# Nanobody mutations against an Lcl C-terminal domain-containing protein

The target is an Lcl C-terminal domain-containing protein from Burkholderiales.

Target sequence: MDTPITSVTPAIGQLWPEQGGIFIGSRLIDGTVHHVIIPGGVEHDIKGVAFSDIDSAVAKVGDLNGHSDWRAPDREDLMLGWINGREHFQQTCSWDDTIYWSRTEYKDYAWAVDFEYGLVGYYYRTNEFRVRPVRSFIASSL

Starting nanobody, numbered sequentially along the chain: QVQLVESGGGLVQVGGSLRLSCVVSGSVEGIYIMGWYRQAPGKRREMVADILFNGDTKYAGSVKGRFTISRDNAKKTSYLQMNNVKPEDTGVYYCRLRSTGPYWGQGTQVTVSS

Backbone model:
């Protein structure tokens, strides 16, 4: 059967060069399926970031891998990363260096994912954690 | 104010046993992981054992089978049972929390003598 080359989604976990990184899966955002991309491995992590600075930190990335729509992840984006691509994240450390901020808020806290254990927790916003830029885009209509 | 108070350290003979305790006092939410770390002179601090809120555990390879971590969530307490101790187990043992904020105890000395 013919499918458009531009609509062929690679397997989850594979490089998607046209989309700027590694495809970690798909999710609903506002009722529409989106594909989610991370730019690569831990070399793309922004370290030591307080919650209030996560958006500005990612904004400084600018153009990366042919795209400029990188953003801080939602909690669900990080869980796709844990489920489907955890090897591309910092999973071990000699210190507390495995926790990644999401932009998902909870009361006066914010959610983050500890990639050592896949643990989703809420933390004081003054904690300084890693931020992994992600991008997402609408999947082909089905 | 959150404080972590370790107890149970001291001198122990090779092959012997010690039990360390860590009590969390003060108001703290989200005690996700309670852990024990240690530091020998001239070495960097290393993980010994972690226990998650659901009871899952992780151990350093050098202590697996000899040390057991446990926790009492109601008392906000963790325990490290150290059996069959070796000279290389000598060091300062630190209680640690992964919670809404990071917290460390002051440390307790364990000295293994032959």
């Amino acid at each position: 059967m013919d499918t458009p080359i531009t609509s062929v989604t690679p397997a989850i976990g594979q490089l998607w060069p046209e989309q700027g990184g590694i495809f970690i899966g798909s999710r609903l955002i506002d009722g529409t399926v989106h594909h989610v991309i991370i730019p690569g491995g831990v070399e793309h992590d922004i370290k030591g970031v307080a919650f209030s600075d996560i958006d500005s930190a990612v904004a400084k990335v600018g153009d990366l891998n042919g795209h400029s729509d990188w953003r801080a992840p939602d909690r669900e984006d990080l869980m796709l990363g844990w489920i489907n691509g955890r090897e591309h994240f910092q999973q071990t450390c000699s210190w507390d260096d495995t926790i990644y901020w999401s932009r998902t808020e909870y009361k006066d806290y914010a959610w983050a994912v500890d990639f050592e254990y896949g643990l989703v927790g809420y933390y004081y916003r003054t904690n300084e954690f890693r931020v992994r830029p992600v991008r997402s885009f609408i999947a082909s209509s089905l | 104010q959150v404080q972590l108070v370790e107890s149970g350290g001291g001198l122990v003979q090779v092959g012997g046993s010690l039990r360390l305790s860590c009590v969390v006092s003060g108001s703290v939410e989200g005690i996700y992981i309670m852990g024990w770390y240690r530091q020998a002179p001239g070495k960097r601090r290393e993980m010994v054992a972690d226990i998650l809120f659901n009871g899952d555990t992780k151990y350093a390879g050098s202590v697996k089978g000899r040390f057991t971590i446990s926790r009492d969530n109601a008392k906000k307490t963790s325990y490290l049972q150290m059996n069959n101790v070796k000279p290389e187990d000598t060091g300062v043992y630190y209680c640690r929390l992964r919670s809404t904020g990071p917290y460390w105890g002051q440390g307790t000395q364990v000295t293994v003598s032959s």

All structures and outcomes described here come from model predictions, and none from experiment.

## Trial 1: R96K, G101Q and P102S

The sequence containing R96K, G101Q and P102S is predicted to bind the target much more tightly than the starting design. In the binder's CDR3, glycine 101 and proline 102 only graze the target, whereas Q101 rests against target Y124 and S102 donates a hydrogen bond to target D96. Binder K96 gives up the arginine's salt bridge to that aspartate. Binder R98 loses its bridge to target E116 but settles against target I99 and Y123.

A better-seated loop may explain the gain, although no single mutation can be credited. All three are carried forward, and this design becomes the reference.

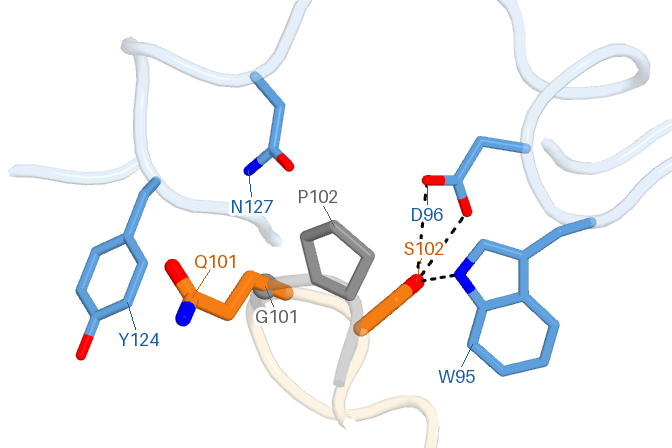
G101Q and P102S beside target W95, D96, Y124 and N127, with old side chains gray, new ones orange and target residues blue. These views use one predicted model apiece and draw its polar contacts as dashes; a bond that most other predictions lack is treated as absent in the text.

## Trial 2: R98S, T100A and S102T

The variant with R98S, T100A and S102T probably binds far less strongly than the reference, and is discarded. The model cannot place it reliably, so any explanation rests on the reference's contacts. There, binder R98 forms a salt bridge with target D114, which serine cannot replace. Binder T100 lies against target Y109, Y122 and Y124, and alanine offers these rings less surface.

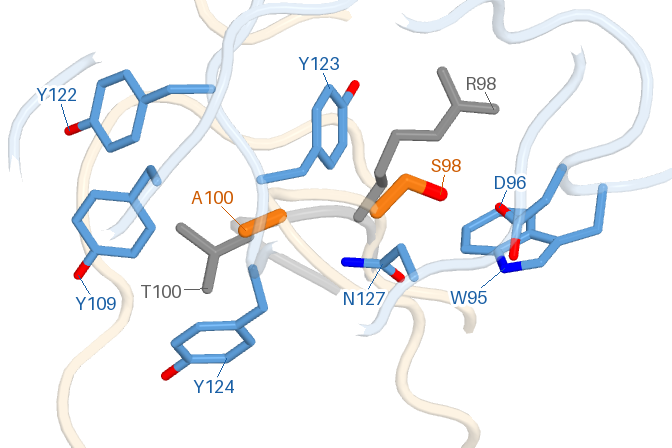
T100A and R98S, overlaid on the earlier design's pose, near target Y109, Y122, Y123 and Y124.

## Trial 3: E29F, I33W and R98D

When E29F, I33W and R98D are modeled, the complex is greatly destabilized and its geometry becomes uncertain. In CDR1, phenylalanine cannot reproduce the hydrogen bond from E29 to target Y122, and tryptophan may crowd the place where I33 meets target Y117 and L119. Aspartate at binder position 98 would face target D114 with a like charge. The reference stands.

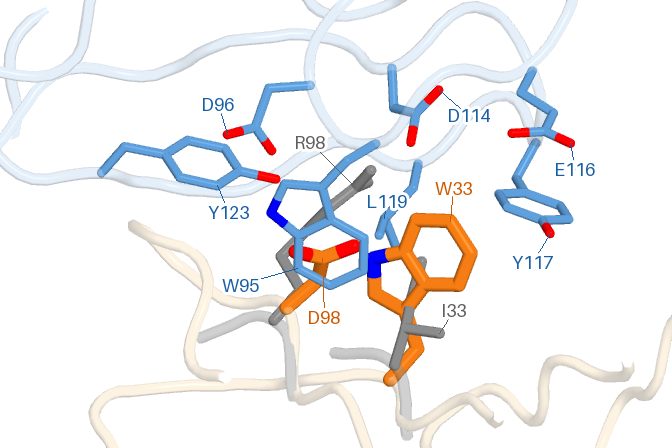
R98D and I33W, overlaid on the earlier design's pose, near target D114, Y117, L119 and Y123.

## Trial 4: D50L, K58G and T100K

Together, D50L, K58G and T100K are likely to be highly detrimental to binding relative to the reference. No dependable pose emerges. The CDR2 mutations remove the groups that hold target Y117 and E116: binder D50 hydrogen-bonds to the tyrosine, while K58 lies along it and pairs with the glutamate. T100K also brings a charge to an aromatic patch. None is retained.

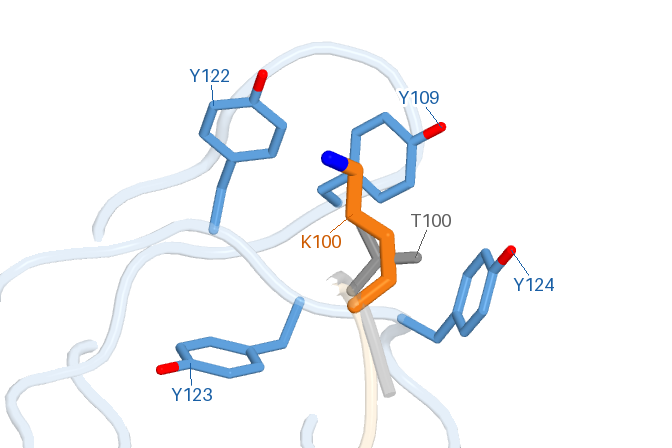
T100K with target Y109, Y122, Y123 and Y124.

## Trial 5: K96R, Q101G and S102N

The sequence containing K96R, Q101G and S102N is predicted to bind much more loosely, with no well-defined placement, and is set aside. Glycine lacks the side chain with which binder Q101 meets target Y124, and asparagine may not reproduce the hydrogen bond from binder S102 to target D96. Since two of these mutations are reversions, the variant is simply the starting design with asparagine at 102.

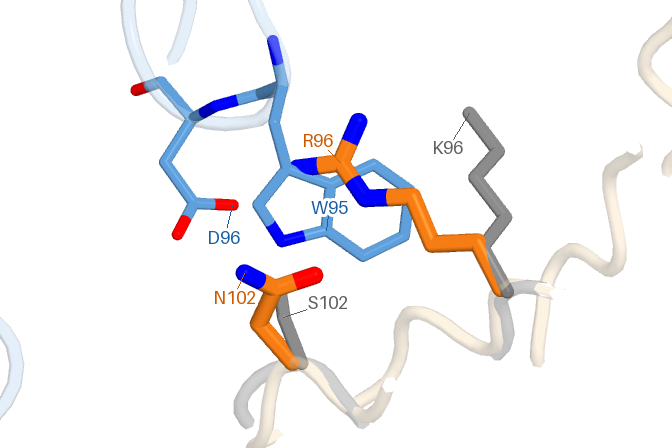
S102N and K96R, overlaid on the earlier design's pose, near target W95 and D96.

## Trial 6: Y32K, K96R and S102P

The variant with Y32K, K96R and S102P probably binds far less strongly. In CDR1, Y32 covers target L119, G121 and Y123 and hydrogen-bonds to the backbone of Y122, whereas lysine only skims this surface. Binder P102 touches target D96 without the serine's hydrogen bond. Salt bridges return between binder R96 and target D96, and between binder R98 and target E116, but apparently do not compensate. The reference is unchanged.

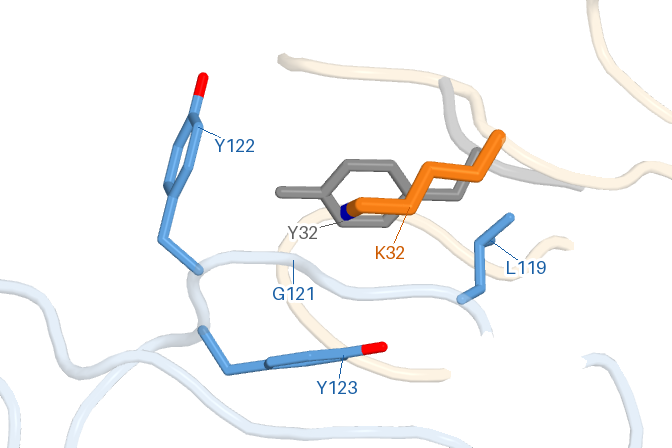
Y32K with target L119, G121, Y122 and Y123.

## Trial 7: Y32N, L52M and S99T

Modeling Y32N, L52M and S99T greatly destabilizes the complex and leaves the binder's position unresolved, so the set is dropped. Asparagine is probably too short to cover the target strand as binder Y32 does. The other mutations are milder, affecting binder L52, which leans on target Y117, and binder S99, which brushes target Y123.

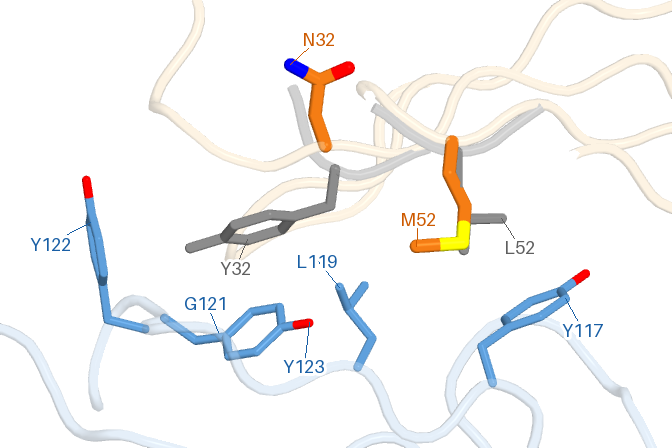
Y32N and L52M, overlaid on the earlier design's pose, near target Y117, L119, G121 and Y123.

## Trial 8: Y32F, F53D and S99F

The combination of Y32F, F53D and S99F is likely to be very harmful to binding, and yields no trustworthy pose. Binder F32 keeps the ring but lacks the hydroxyl available for hydrogen bonding. Binder F53 has no persistent contact in this reference, although aspartate there could bring a charge near target L119. Phenylalanine at binder position 99 may crowd target Y123. These possibilities cannot be separated, and the reference is kept.

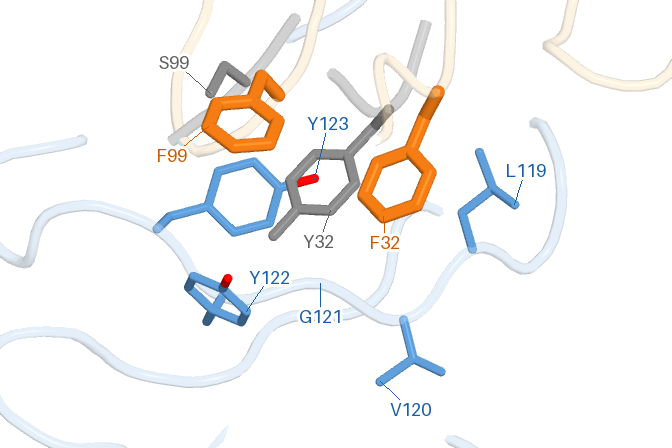
Y32F and S99F with target L119, V120, G121, Y122 and Y123.

## Trial 9: I33S, S102H and Y103K

The sequence containing I33S, S102H and Y103K is expected to bind much more loosely and cannot be positioned with confidence. Serine removes the hydrophobic bulk that binder I33 presents to target Y117 and L119, while histidine may disturb the hydrogen bond from position 102 to target D96. Binder Y103 has no lasting target contact to lose. Nothing is carried forward.

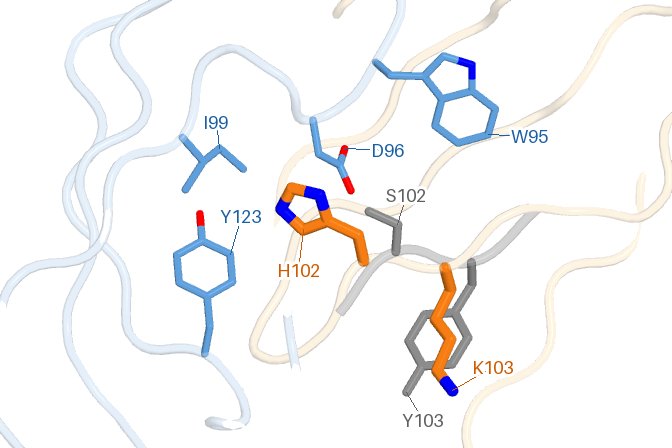
S102H and Y103K with target W95, D96, I99 and Y123.

## Trial 10: Y32T, F53I and R98P

The variant with Y32T, F53I and R98P probably binds far less strongly, and its orientation is uncertain. Threonine removes the ring at binder position 32, while F53I alters a residue that sits clear of the target in this reference. Proline at 98 can neither pair with target D114 nor reach along target I99 and Y123, and may distort CDR3. The reference remains.

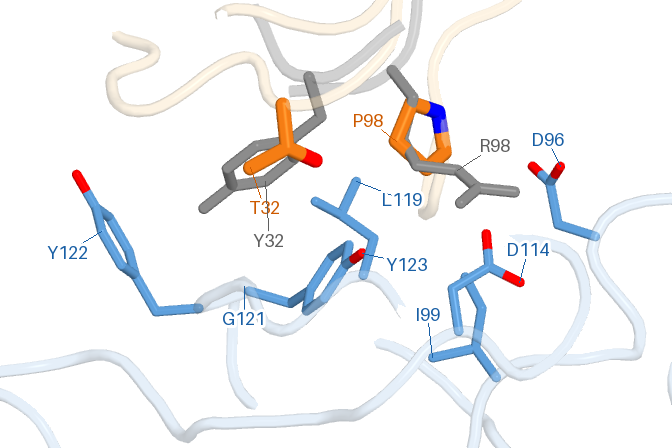
R98P and Y32T with target I99, D114, L119, G121 and Y123.

## Trial 11: Y32I, D50S and K58R

With Y32I, D50S and K58R modeled, the complex is strongly destabilized and has no reliable arrangement. Isoleucine lacks both the flat ring and the hydroxyl of binder Y32. Serine at 50 may fall short of target Y117, and arginine at 58 keeps the charge but may meet target E116 differently. The mutations are not adopted.

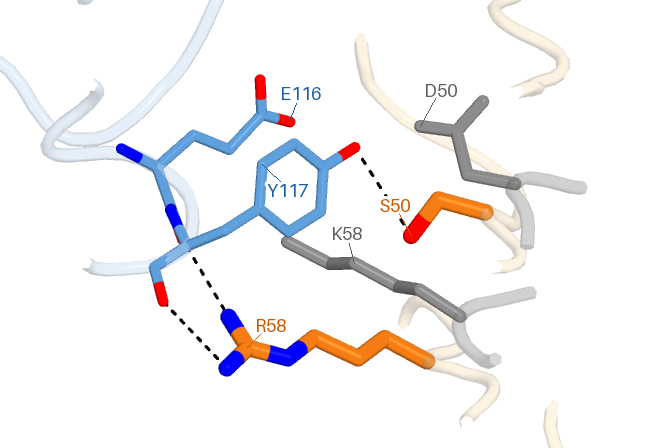
K58R and D50S with target E116 and Y117.

## Trial 12: Y32S, K96R and T100F

Relative to the reference, Y32S, K96R and T100F are likely to impair binding severely, and are rejected. The model finds no convincing pose. Serine would leave target L119, G121 and Y123 largely uncovered, and phenylalanine may be too bulky for the space binder T100 occupies among the target's tyrosines. K96R replaces a residue with no stable target contact.

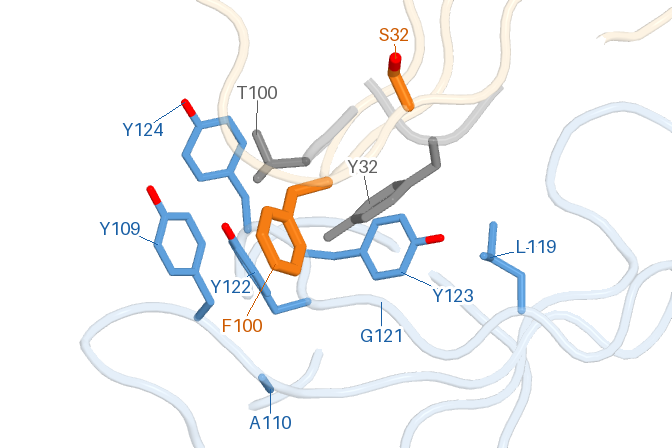
T100F and Y32S, overlaid on the earlier design's pose, near target Y109, L119, Y122 and Y124.

## Trial 13: G30F, K96R and T100L

The sequence containing G30F, K96R and T100L is predicted to bind more tightly. Like threonine, binder L100 sits against target Y109, Y122 and Y124, with its backbone hydrogen-bonded to target N127 and the backbone of Y124. Binder F30, like the glycine before it, makes no sustained contact, and R96 only brushes target W95.

The contacts therefore do not clearly explain the gain. Leucine may offer the tyrosines more nonpolar surface without a ring's bulk, but its effect is not isolated. All three mutations enter the new reference.

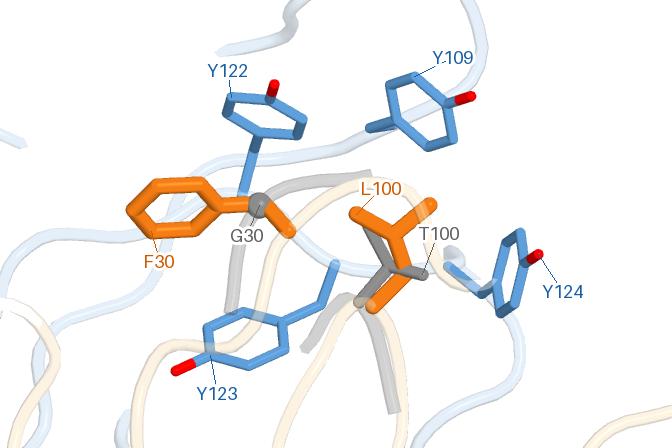
T100L and G30F with target Y109, Y122, Y123 and Y124.

## Trial 14: Y32R, L52I and Y103F

The variant with Y32R, L52I and Y103F probably binds far less strongly and is not kept. Binder R32 preserves the hydrogen bond to the backbone of target Y122 but loses the tyrosine's packing against L119, G121 and Y123, suggesting that the bond alone is insufficient. Binder I52 still meets target Y117, and F103 stays off the interface. Elsewhere, binder F30 reaches target Y122, while binder F53 loses the contact it makes with target L119 in the current reference.

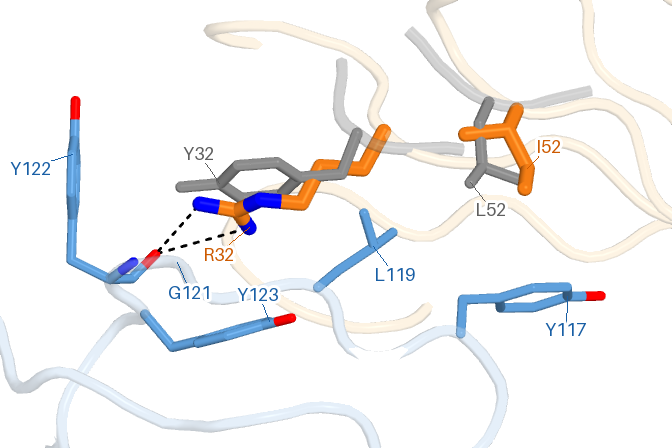
Y32R and L52I with target Y117, L119, G121, Y122 and Y123.

## Trial 15: K58R, L100V and S102R

When K58R, L100V and S102R are modeled, the complex is destabilized. Binder R58 stays against target Y117 but loses the salt bridge to E116, and V100 keeps leucine's partners with a smaller side chain. Binder R102 hydrogen-bonds to the backbones of target D96 and E128 and lies against D96 and F129. This wider reach apparently does not offset the other changes, and the reference holds.

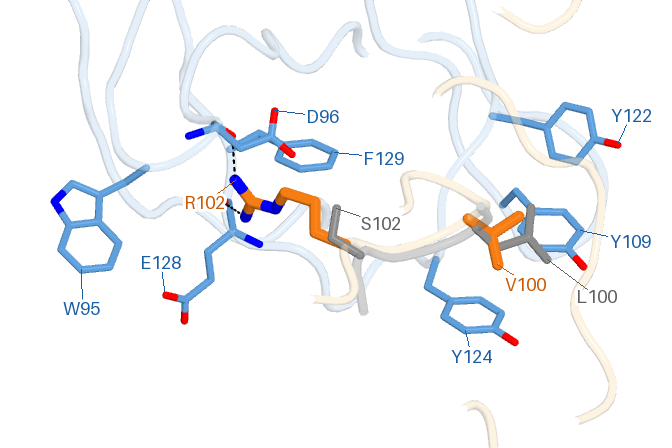
L100V and S102R with target D96, Y109, Y122, Y124, E128 and F129.

## Trial 16: Y32N, L100Y and S102Q

Jointly, Y32N, L100Y and S102Q are likely to be highly detrimental to binding, and the binder has no settled placement. Asparagine again removes the ring at position 32, tyrosine may overfill the site of L100, and glutamine may be too long to reproduce the serine's bond to target D96. The variant is discarded.

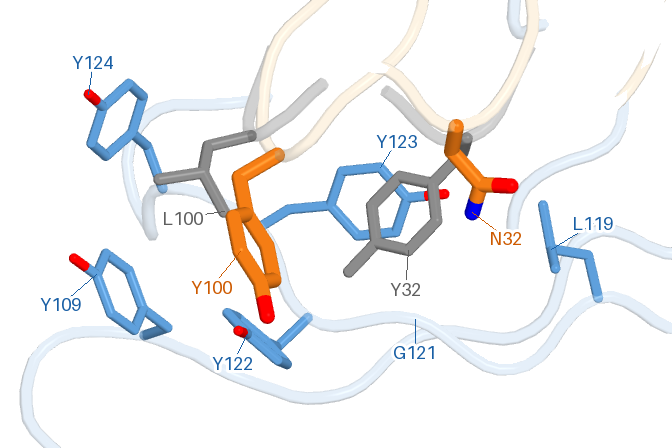
L100Y and Y32N, overlaid on the earlier design's pose, near target Y109, L119, Y122 and Y124.

## The final design and what the target favors

The best design is that of trial 13, which differs from the start by G30F, T100L, G101Q and P102S. It has a confidently modeled interface and is predicted to bind much better than the starting nanobody.

Final sequence: QVQLVESGGGLVQVGGSLRLSCVVSGSVEFIYIMGWYRQAPGKRREMVADILFNGDTKYAGSVKGRFTISRDNAKKTSYLQMNNVKPEDTGVYYCRLRSLQSYWGQGTQVTVSS

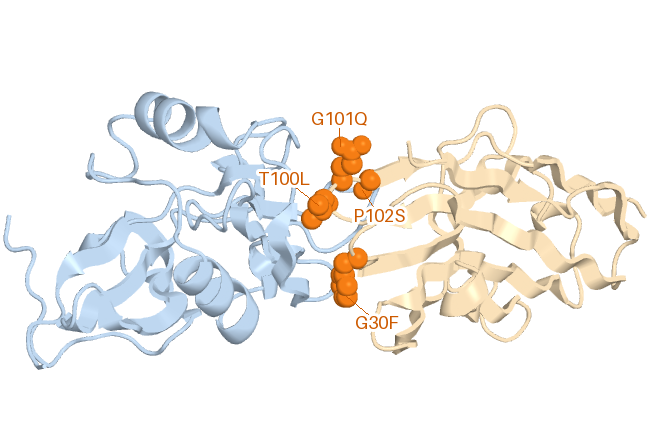
The whole final complex, with the target pale blue, the binder pale orange and side chains that differ from the start as orange spheres.

Because mutations always come in groups, individual preferences remain inferences. The predictions favor tyrosine at binder position 32, covering target L119, G121 and Y123 while bonding to the backbone of Y122. At 100 they favor a medium-sized aliphatic residue, leucine, among target Y109, Y122 and Y124, with its backbone hydrogen bonds intact. At 98 they favor arginine, which pairs with target D96 and D114 and lies along I99 and Y123.

Around these positions, hydrophobic binder residues I33, L52 and F53 cover target Y117 and L119, D50 hydrogen-bonds to Y117, and K58 pairs with target E116. Binder Q101 meets target Y124, the small hydroxyl-bearing S102 bonds to target D96, and framework W104 rests on target W95.

The predictions argue against replacing binder Y32 or R98, changing K58, placing alanine, lysine or an aromatic residue at 100, or substituting larger residues for S102.